User: The target is a SpoIIAA-like protein from Pontibacter.

Target sequence: MVTPIPAATHDTPMREFKSATGKTYLTISHDKKNRWIYNNWTGYVSTDNVKVGSTSFLEVLQQTGCAFTLIDNRELVGPWDQSLEWIKNEWVPAAKKVGLRFYAHVVNKDTFAEAAALQMQDFVKGEFEMRVFYSMPDAQEWLQQQMSVPI

Starting binder: QQRRRRRQQQEEEELVAELLLSAAKNGLTPKDLKKALTKLLKKVKSKHVKQKIDHQIKMLEQIIRRRQQ

A model of the two together, with the target as the first chain:
Amino acid sequence: MVTPIPAATHDTPMREFKSATGKTYLTISHDKKNRWIYNNWTGYVSTDNVKVGSTSFLEVLQQTGCAFTLIDNRELVGPWDQSLEWIKNEWVPAAKKVGLRFYAHVVNKDTFAEAAALQMQDFVKGEFEMRVFYSMPDAQEWLQQQMSVPI
Amino acid sequence: QQRRRRRQQQEEEELVAELLLSAAKNGLTPKDLKKALTKLLKKVKSKHVKQKIDHQIKMLEQIIRRRQQ
Repeated sequence: MVTPIPAATHDTPMREFKSATGKTYLTISHDKKNRWIYNNWTGYVSTDNVKVGSTSFLEVLQQTGCAFTLIDNRELVGPWDQSLEWIKNEWVPAAKKVGLRFYAHVVNKDTFAEAAALQMQDFVKGEFEMRVFYSMPDAQEWLQQQMSVPI
Repeated sequence: QQRRRRRQQQEEEELVAELLLSAAKNGLTPKDLKKALTKLLKKVKSKHVKQKIDHQIKMLEQIIRRRQQ
């Protein structure tokens, strides 16, 4: 068993993913102060990039035990809807199994990213809580509210 | 021969990526982006890339229709 790298004492990136041309397309960070996993997807991504990055995201969820996630897709420019079948059939069940509960998804209106996110929201119902936002503050507030809700 | 086809497809995929990145940076509307993709569709040769662009245009048509409702 590979021992996890000791947790950084501050908010350092856990993972960075680069395309074949060397451009970063995903960073994954554990925001320990706010207690969520942050994903920032940027640029034009392939279906293979989505699969690689999202699989690593599952590993981070399992390693940290964190149930709260913030997905920043405001700088994602290409469509990712061709990944939705794999996400529905493979990623969503795996994410639920490792304990994901709250998935805040930030996009800009009238974009490919928004269109795909709305489709994802439909098939995630019943698995974990996913909500689409158009600003980072609204998404962050929602996650904080979910952490504060009494049993 | 297969290497030449892969290079052609890779080059055309980069043109699509550059167009989408430029469109986002310059704030192109869905209608303007659809026009730009339609022009690129006529220039590319790879069947795979043509199918990608066709798909992107169809998505933009849906986005445009949603804005009009």

Model: Every structure and binding effect discussed here is computed, not measured.

User: Binder residue Ile63, in helix 3, touches the target's Asp110. With tyrosine in its place, does the binder bind more or less avidly?

Model: Far less avidly, the prediction says, and no reliable pose emerges. The ring may be too bulky for this spot. The starting binder remains the working design.

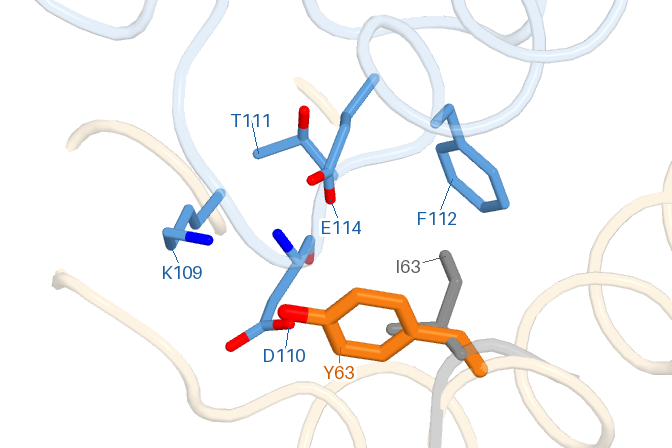
Tyrosine in place of Ile63, overlaid on the earlier pose near Asp110 and Phe112, with the old side chain gray, the new orange and target residues blue. The close-ups each come from a single predicted structure, whose polar contacts are dashed; the description keeps to bonds found in a majority of the models.

User: Imagine phenylalanine in place of Leu20, isoleucine for Leu21, proline for Ala24 and isoleucine for Gln56. On the target, Leu20 touches Tyr44, Leu21 Gly43 and Val77, Ala24 Val77, and Gln56 Pro79 and Phe112. How does affinity compare?

Model: Predicted affinity is much lower. Phe20 reaches more of the target, but Pro24 leaves Val77, Ile21 shifts to the target's Lys23, and Ile56 keeps only Pro79. The binder's Leu33, Ile63 and Arg66 lose their contacts too. Proline may distort helix 1, though no replacement is isolated.

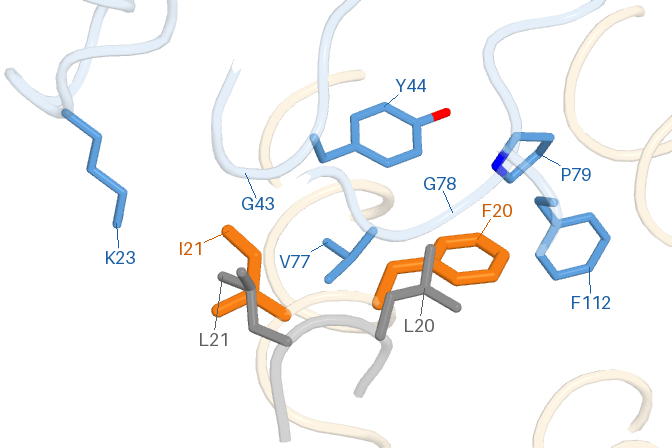
Phenylalanine in place of Leu20 and isoleucine for Leu21, near target Tyr44 and Val77.

User: Leu33 rests against target Phe112, and Arg66 forms a salt bridge with target Glu114. Do arginine in place of Leu21, glutamate for Leu33, leucine for Ile63 and tyrosine for Arg66 give better affinity?

Model: No, far poorer predicted affinity, with no dependable pose. Putting charges at hydrophobic contacts while removing a salt bridge is plausibly costly.

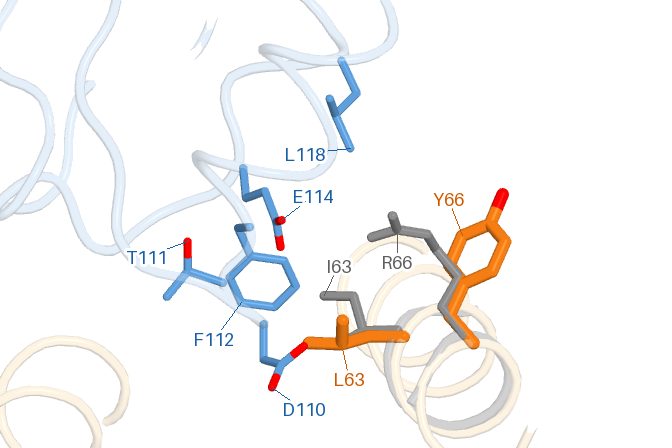
Leucine in place of Ile63 and tyrosine for Arg66, overlaid near target Asp110 and Glu114.

User: Comment on aspartate in place of Glu14, glutamate for Lys52, proline for Gln56 and valine for Met59. Glu14 has no lasting contact, Lys52 grazes target Tyr44, and Met59 lies against target Pro79, Asp81 and Phe112.

Model: The set strongly disfavours predicted binding. Pro56 keeps glutamine's partners, but Val59 retains only Phe112, and Asp14 and Glu52 make no firm contact. Lost reach at 59 or proline's strain on helix 3 could be responsible.

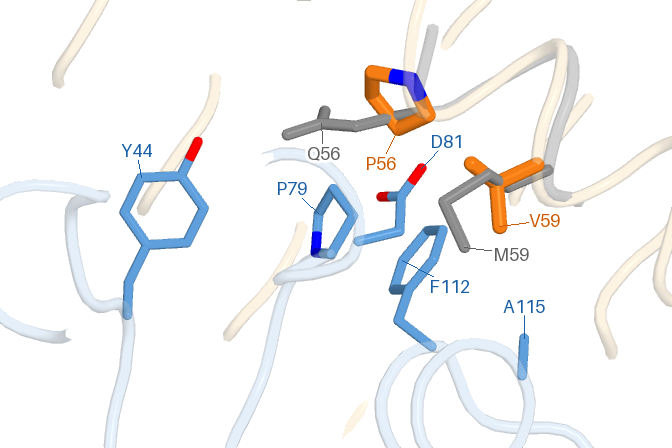
Valine in place of Met59 and proline for Gln56, near target Pro79, Asp81 and Phe112.

User: Pro30 brushes target Asp110. After histidine in place of Glu14, tyrosine for Leu21, tyrosine for Pro30 and histidine for Ile63, is binding more or less avid?

Model: Much less avid, it seems, and the model cannot place the binder reliably. A ring at 63 is again suspect, but any of these replacements could contribute.

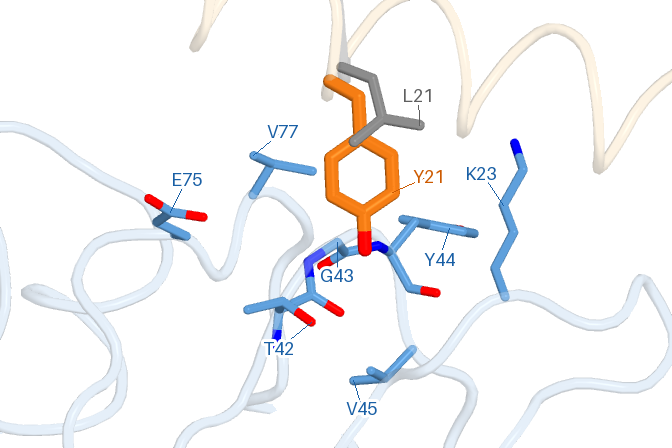
Tyrosine in place of Leu21, overlaid near target Gly43, Tyr44 and Val77.

User: Ala17, in helix 1, touches target Tyr44. Imagine only isoleucine in its place. How does affinity compare?

Model: It is predicted to be higher, and this becomes the working design. Ile17 still meets Tyr44, and its larger hydrophobic side chain probably covers the ring better.

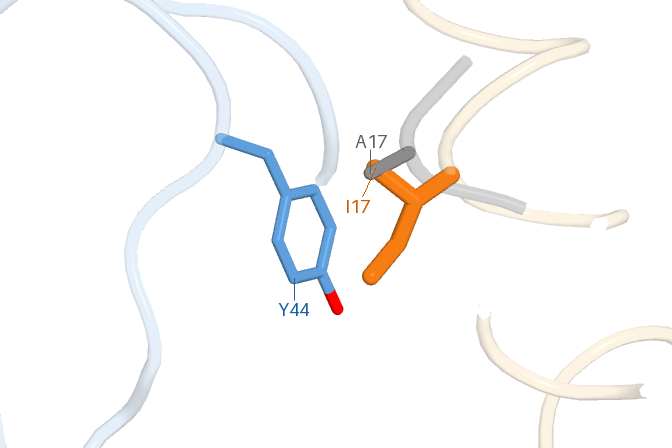
Isoleucine in place of Ala17, beside target Tyr44.

User: Leu20 also touches Tyr44, while Arg67 forms a salt bridge with target Asp110. Do isoleucine in place of Leu20 and histidine for Arg67 improve affinity?

Model: No, predicted affinity is poorer. Ile20 keeps Tyr44 and adds Phe112, while His67 hydrogen-bonds to Asp110 instead of bridging to it. These contacts do not clearly explain the drop.

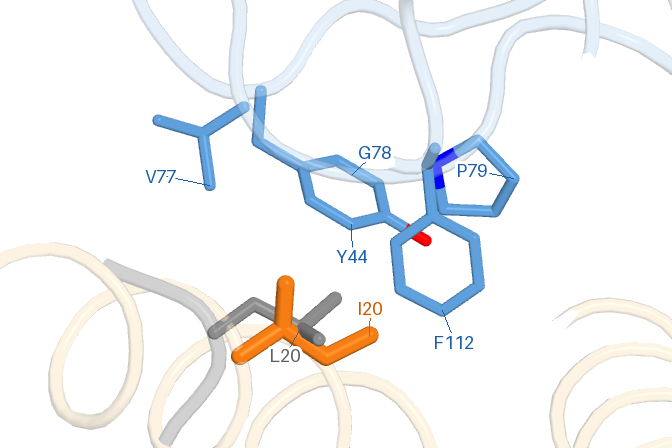
Isoleucine in place of Leu20, near target Tyr44 and Phe112.

User: Comment on asparagine in place of Gln56, which touches target Pro79 and Phe112, together with alanine for Arg67.

Model: The pair favours predicted binding and joins the working design. Asn56 keeps both partners, while Ala67 only skims Asp110, so that salt bridge appears dispensable. The shorter amide may fit more snugly, but neither replacement can be credited alone.

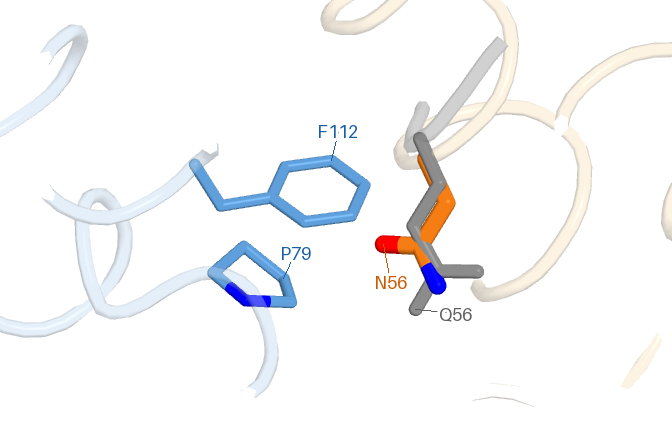
Asparagine in place of Gln56, beside target Pro79 and Phe112.

User: Met59 now touches target Asp81 and Phe112, and Arg66 target Leu118. After threonine in place of Leu21, histidine for Met59, isoleucine for Arg66 and lysine for Ala67, is binding more or less avid?

Model: Far less avid, by the prediction. His59 keeps methionine's partners and Lys67 restores the salt bridge, but Thr21 hardly reaches Val77, Ile66 leaves Leu118 and Ile63 loses Asp110. The bridge apparently cannot offset the other changes.

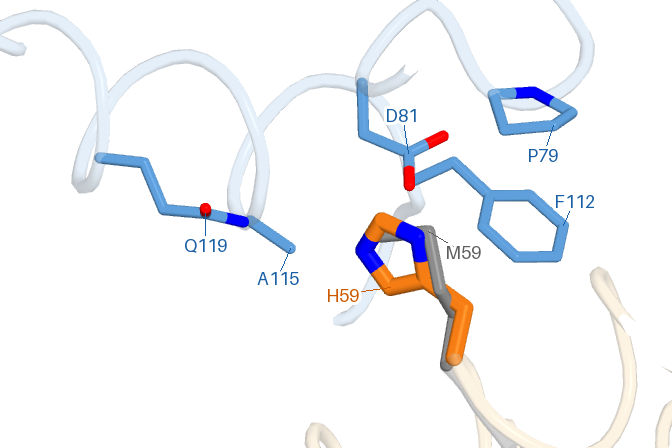
Histidine in place of Met59, near target Asp81 and Phe112.

User: His55, in helix 3, hydrogen-bonds to target Asp81. Imagine arginine in place of His55 and leucine for Ile17, beside Tyr44. How does affinity compare?

Model: Computed affinity is much lower. Leu17 stays on Tyr44, but Arg55 loses the hydrogen bond and merely grazes target Gln82, while Asn56 slips off Pro79. Arginine may be too long to pair with Asp81, although leucine could share the blame.

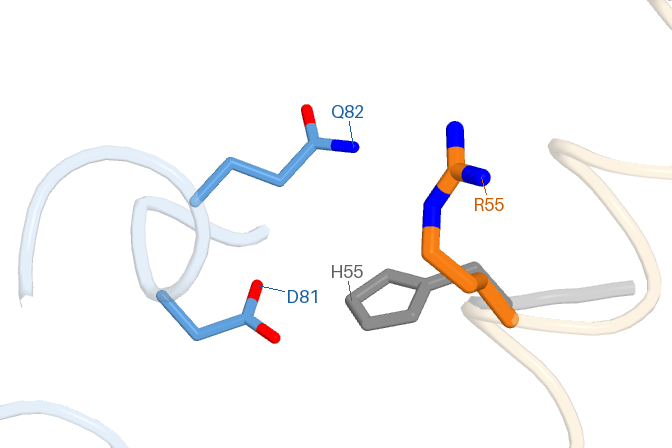
Arginine in place of His55, near target Asp81 and Gln82.

User: Ile63 now sits against target Asp110, Phe112 and Ala115. Does phenylalanine in place of Ile63, with arginine for His55, give better affinity?

Model: No, far poorer predicted affinity, without a trustworthy pose. The ring may crowd this site, as suspected for tyrosine, but Arg55 confounds the comparison.

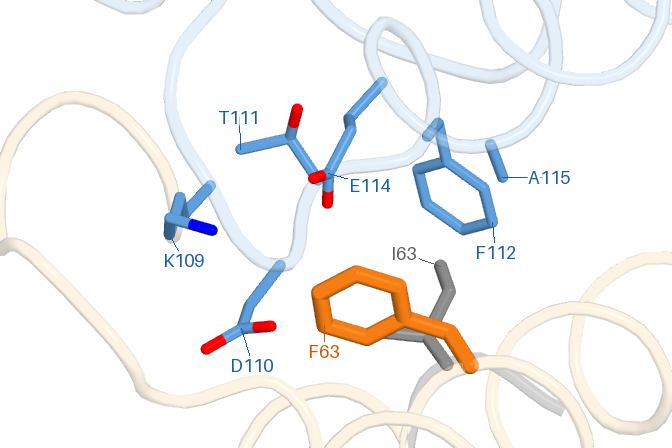
Phenylalanine in place of Ile63, overlaid near target Asp110, Phe112 and Ala115.

User: Comment on arginine in place of both His55 and Ile63.

Model: It heavily disfavours predicted binding, and no pose is convincing. Although both positions face target aspartates, opposite charge seems a poor substitute for a close fit.

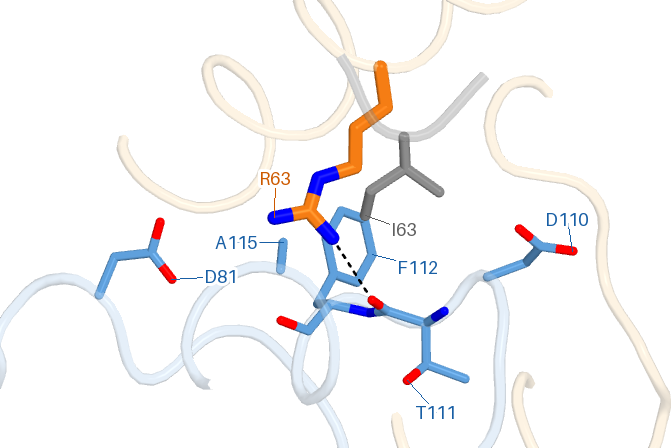
Arginine in place of Ile63, near target Asp110, Phe112 and Ala115.

User: Gln1 and Lys52 now have no lasting target contact, while Leu21 touches Gly43 and Val77, and Met59 Asp81 and Phe112. After serine in place of Gln1, isoleucine for Leu21, threonine for Lys52 and leucine for Met59, is binding more or less avid?

Model: More avid, the prediction suggests, making this the working design. Leu59 adds target Pro79 to methionine's partners, Ile21 only brushes Tyr44 and Val77, and Ser1 and Thr52 stay clear. Better hydrophobic packing at 59 is a plausible but unisolated cause.

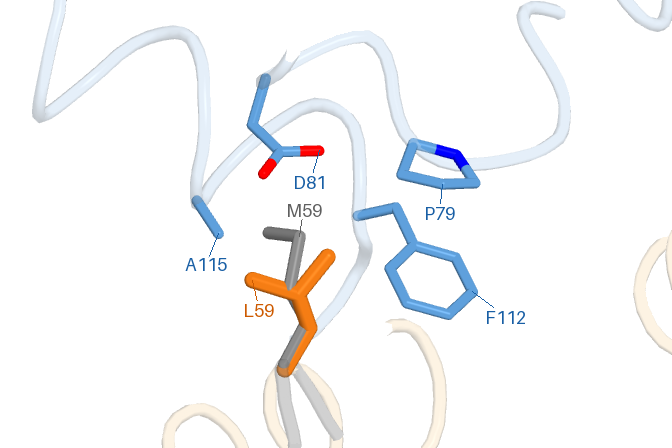
Leucine in place of Met59, near target Pro79, Asp81 and Phe112.

User: Imagine leucine in place of Ile21, isoleucine for Ala24, alanine for Leu59 and lysine for Arg66. Ala24 still touches target Val77, and Arg66 Leu118. How does affinity compare?

Model: It is expected to be much lower, and the pose is uncertain. Alanine probably leaves a gap at 59, and isoleucine may crowd Val77.

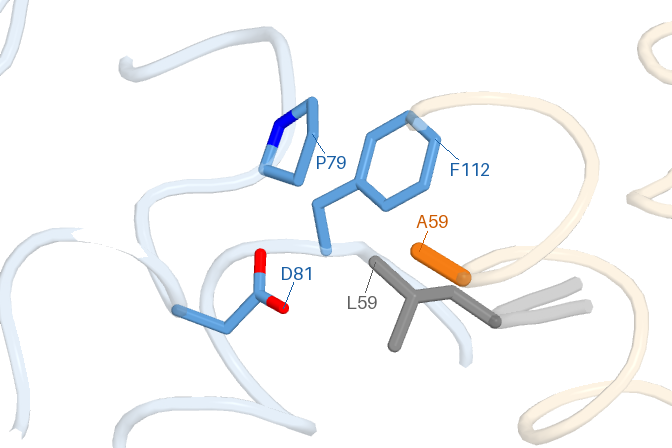
Alanine in place of Leu59, near target Pro79, Asp81 and Phe112.

User: In helix 2, Pro30 skims target Asp110 and Leu33 touches Phe112. Do threonine in place of Pro30 and phenylalanine for Leu33 improve affinity?

Model: No, predicted affinity is far poorer, with no settled pose. Phenylalanine may not fit beside Phe112, or losing proline may alter the start of the helix.

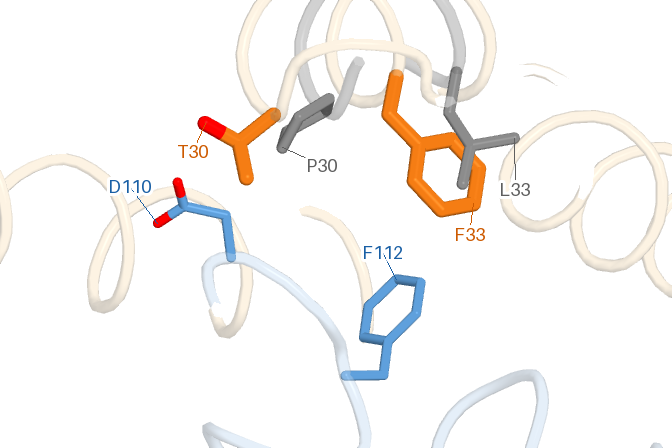
Phenylalanine in place of Leu33 and threonine for Pro30, near target Asp110 and Phe112.

User: Comment on lysine in place of Ile17, against target Tyr44, and aspartate for Arg66, against target Leu118.

Model: They strongly disfavour predicted binding, leaving no credible pose. Lysine puts a charge at a hydrophobic contact, and aspartate may be repelled by the target's nearby Glu114.

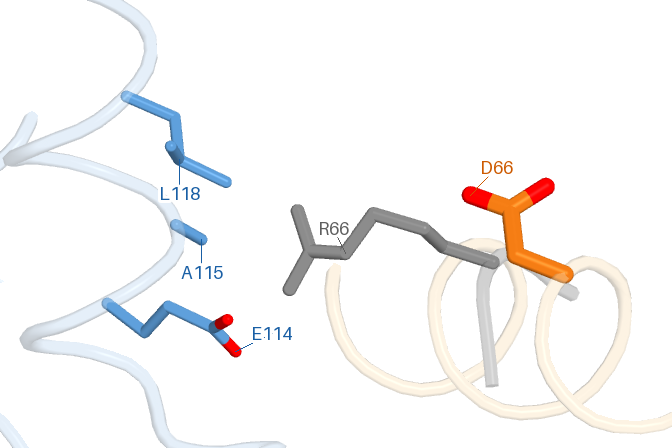
Lysine's partner replacement, aspartate in place of Arg66, overlaid near target Glu114 and Leu118.

User: Which design is best overall, and what does this target want?

Model: The best carries Ser1, Ile17, Ile21, Thr52, Asn56, Leu59 and Ala67. Its predicted binding is far better than the starting binder's, and its modelled interface is confident.

Final binder: SQRRRRRQQQEEEELVIELLISAAKNGLTPKDLKKALTKLLKKVKSKHVKQTIDHNIKLLEQIIRRAQQ

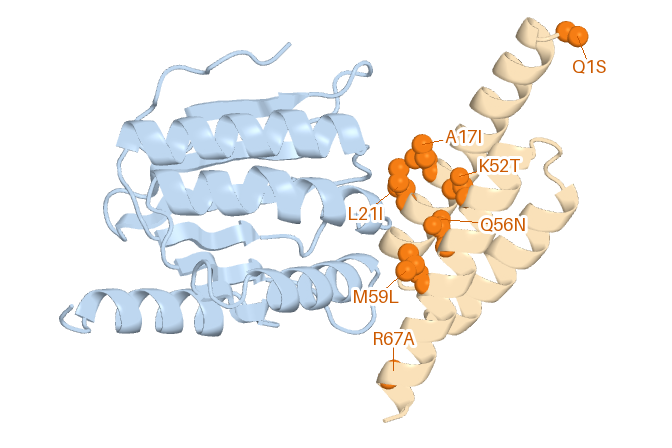
The final complex, with the target pale blue, the binder pale orange and side chains that differ from the start as orange spheres.

The predictions favour aliphatic side chains around the target's exposed aromatics. Binder Ile17 and Leu20 cover Tyr44, with small Ala24 against Val77. Binder Leu33, Leu59, Leu60 and Ile63 surround Phe112, joined by the short amide of Asn56, which also meets Pro79. At the edges, they favour His55 for its hydrogen bond to target Asp81 and long Arg66 against target Leu118. A salt bridge from position 67 appears unnecessary.

They disfavour tyrosine at 63. Other rings or charges at 33 and 63, lysine at 17, arginine at 55, small residues at 59 and prolines within the helices also look best avoided, though that evidence comes only from combined replacements.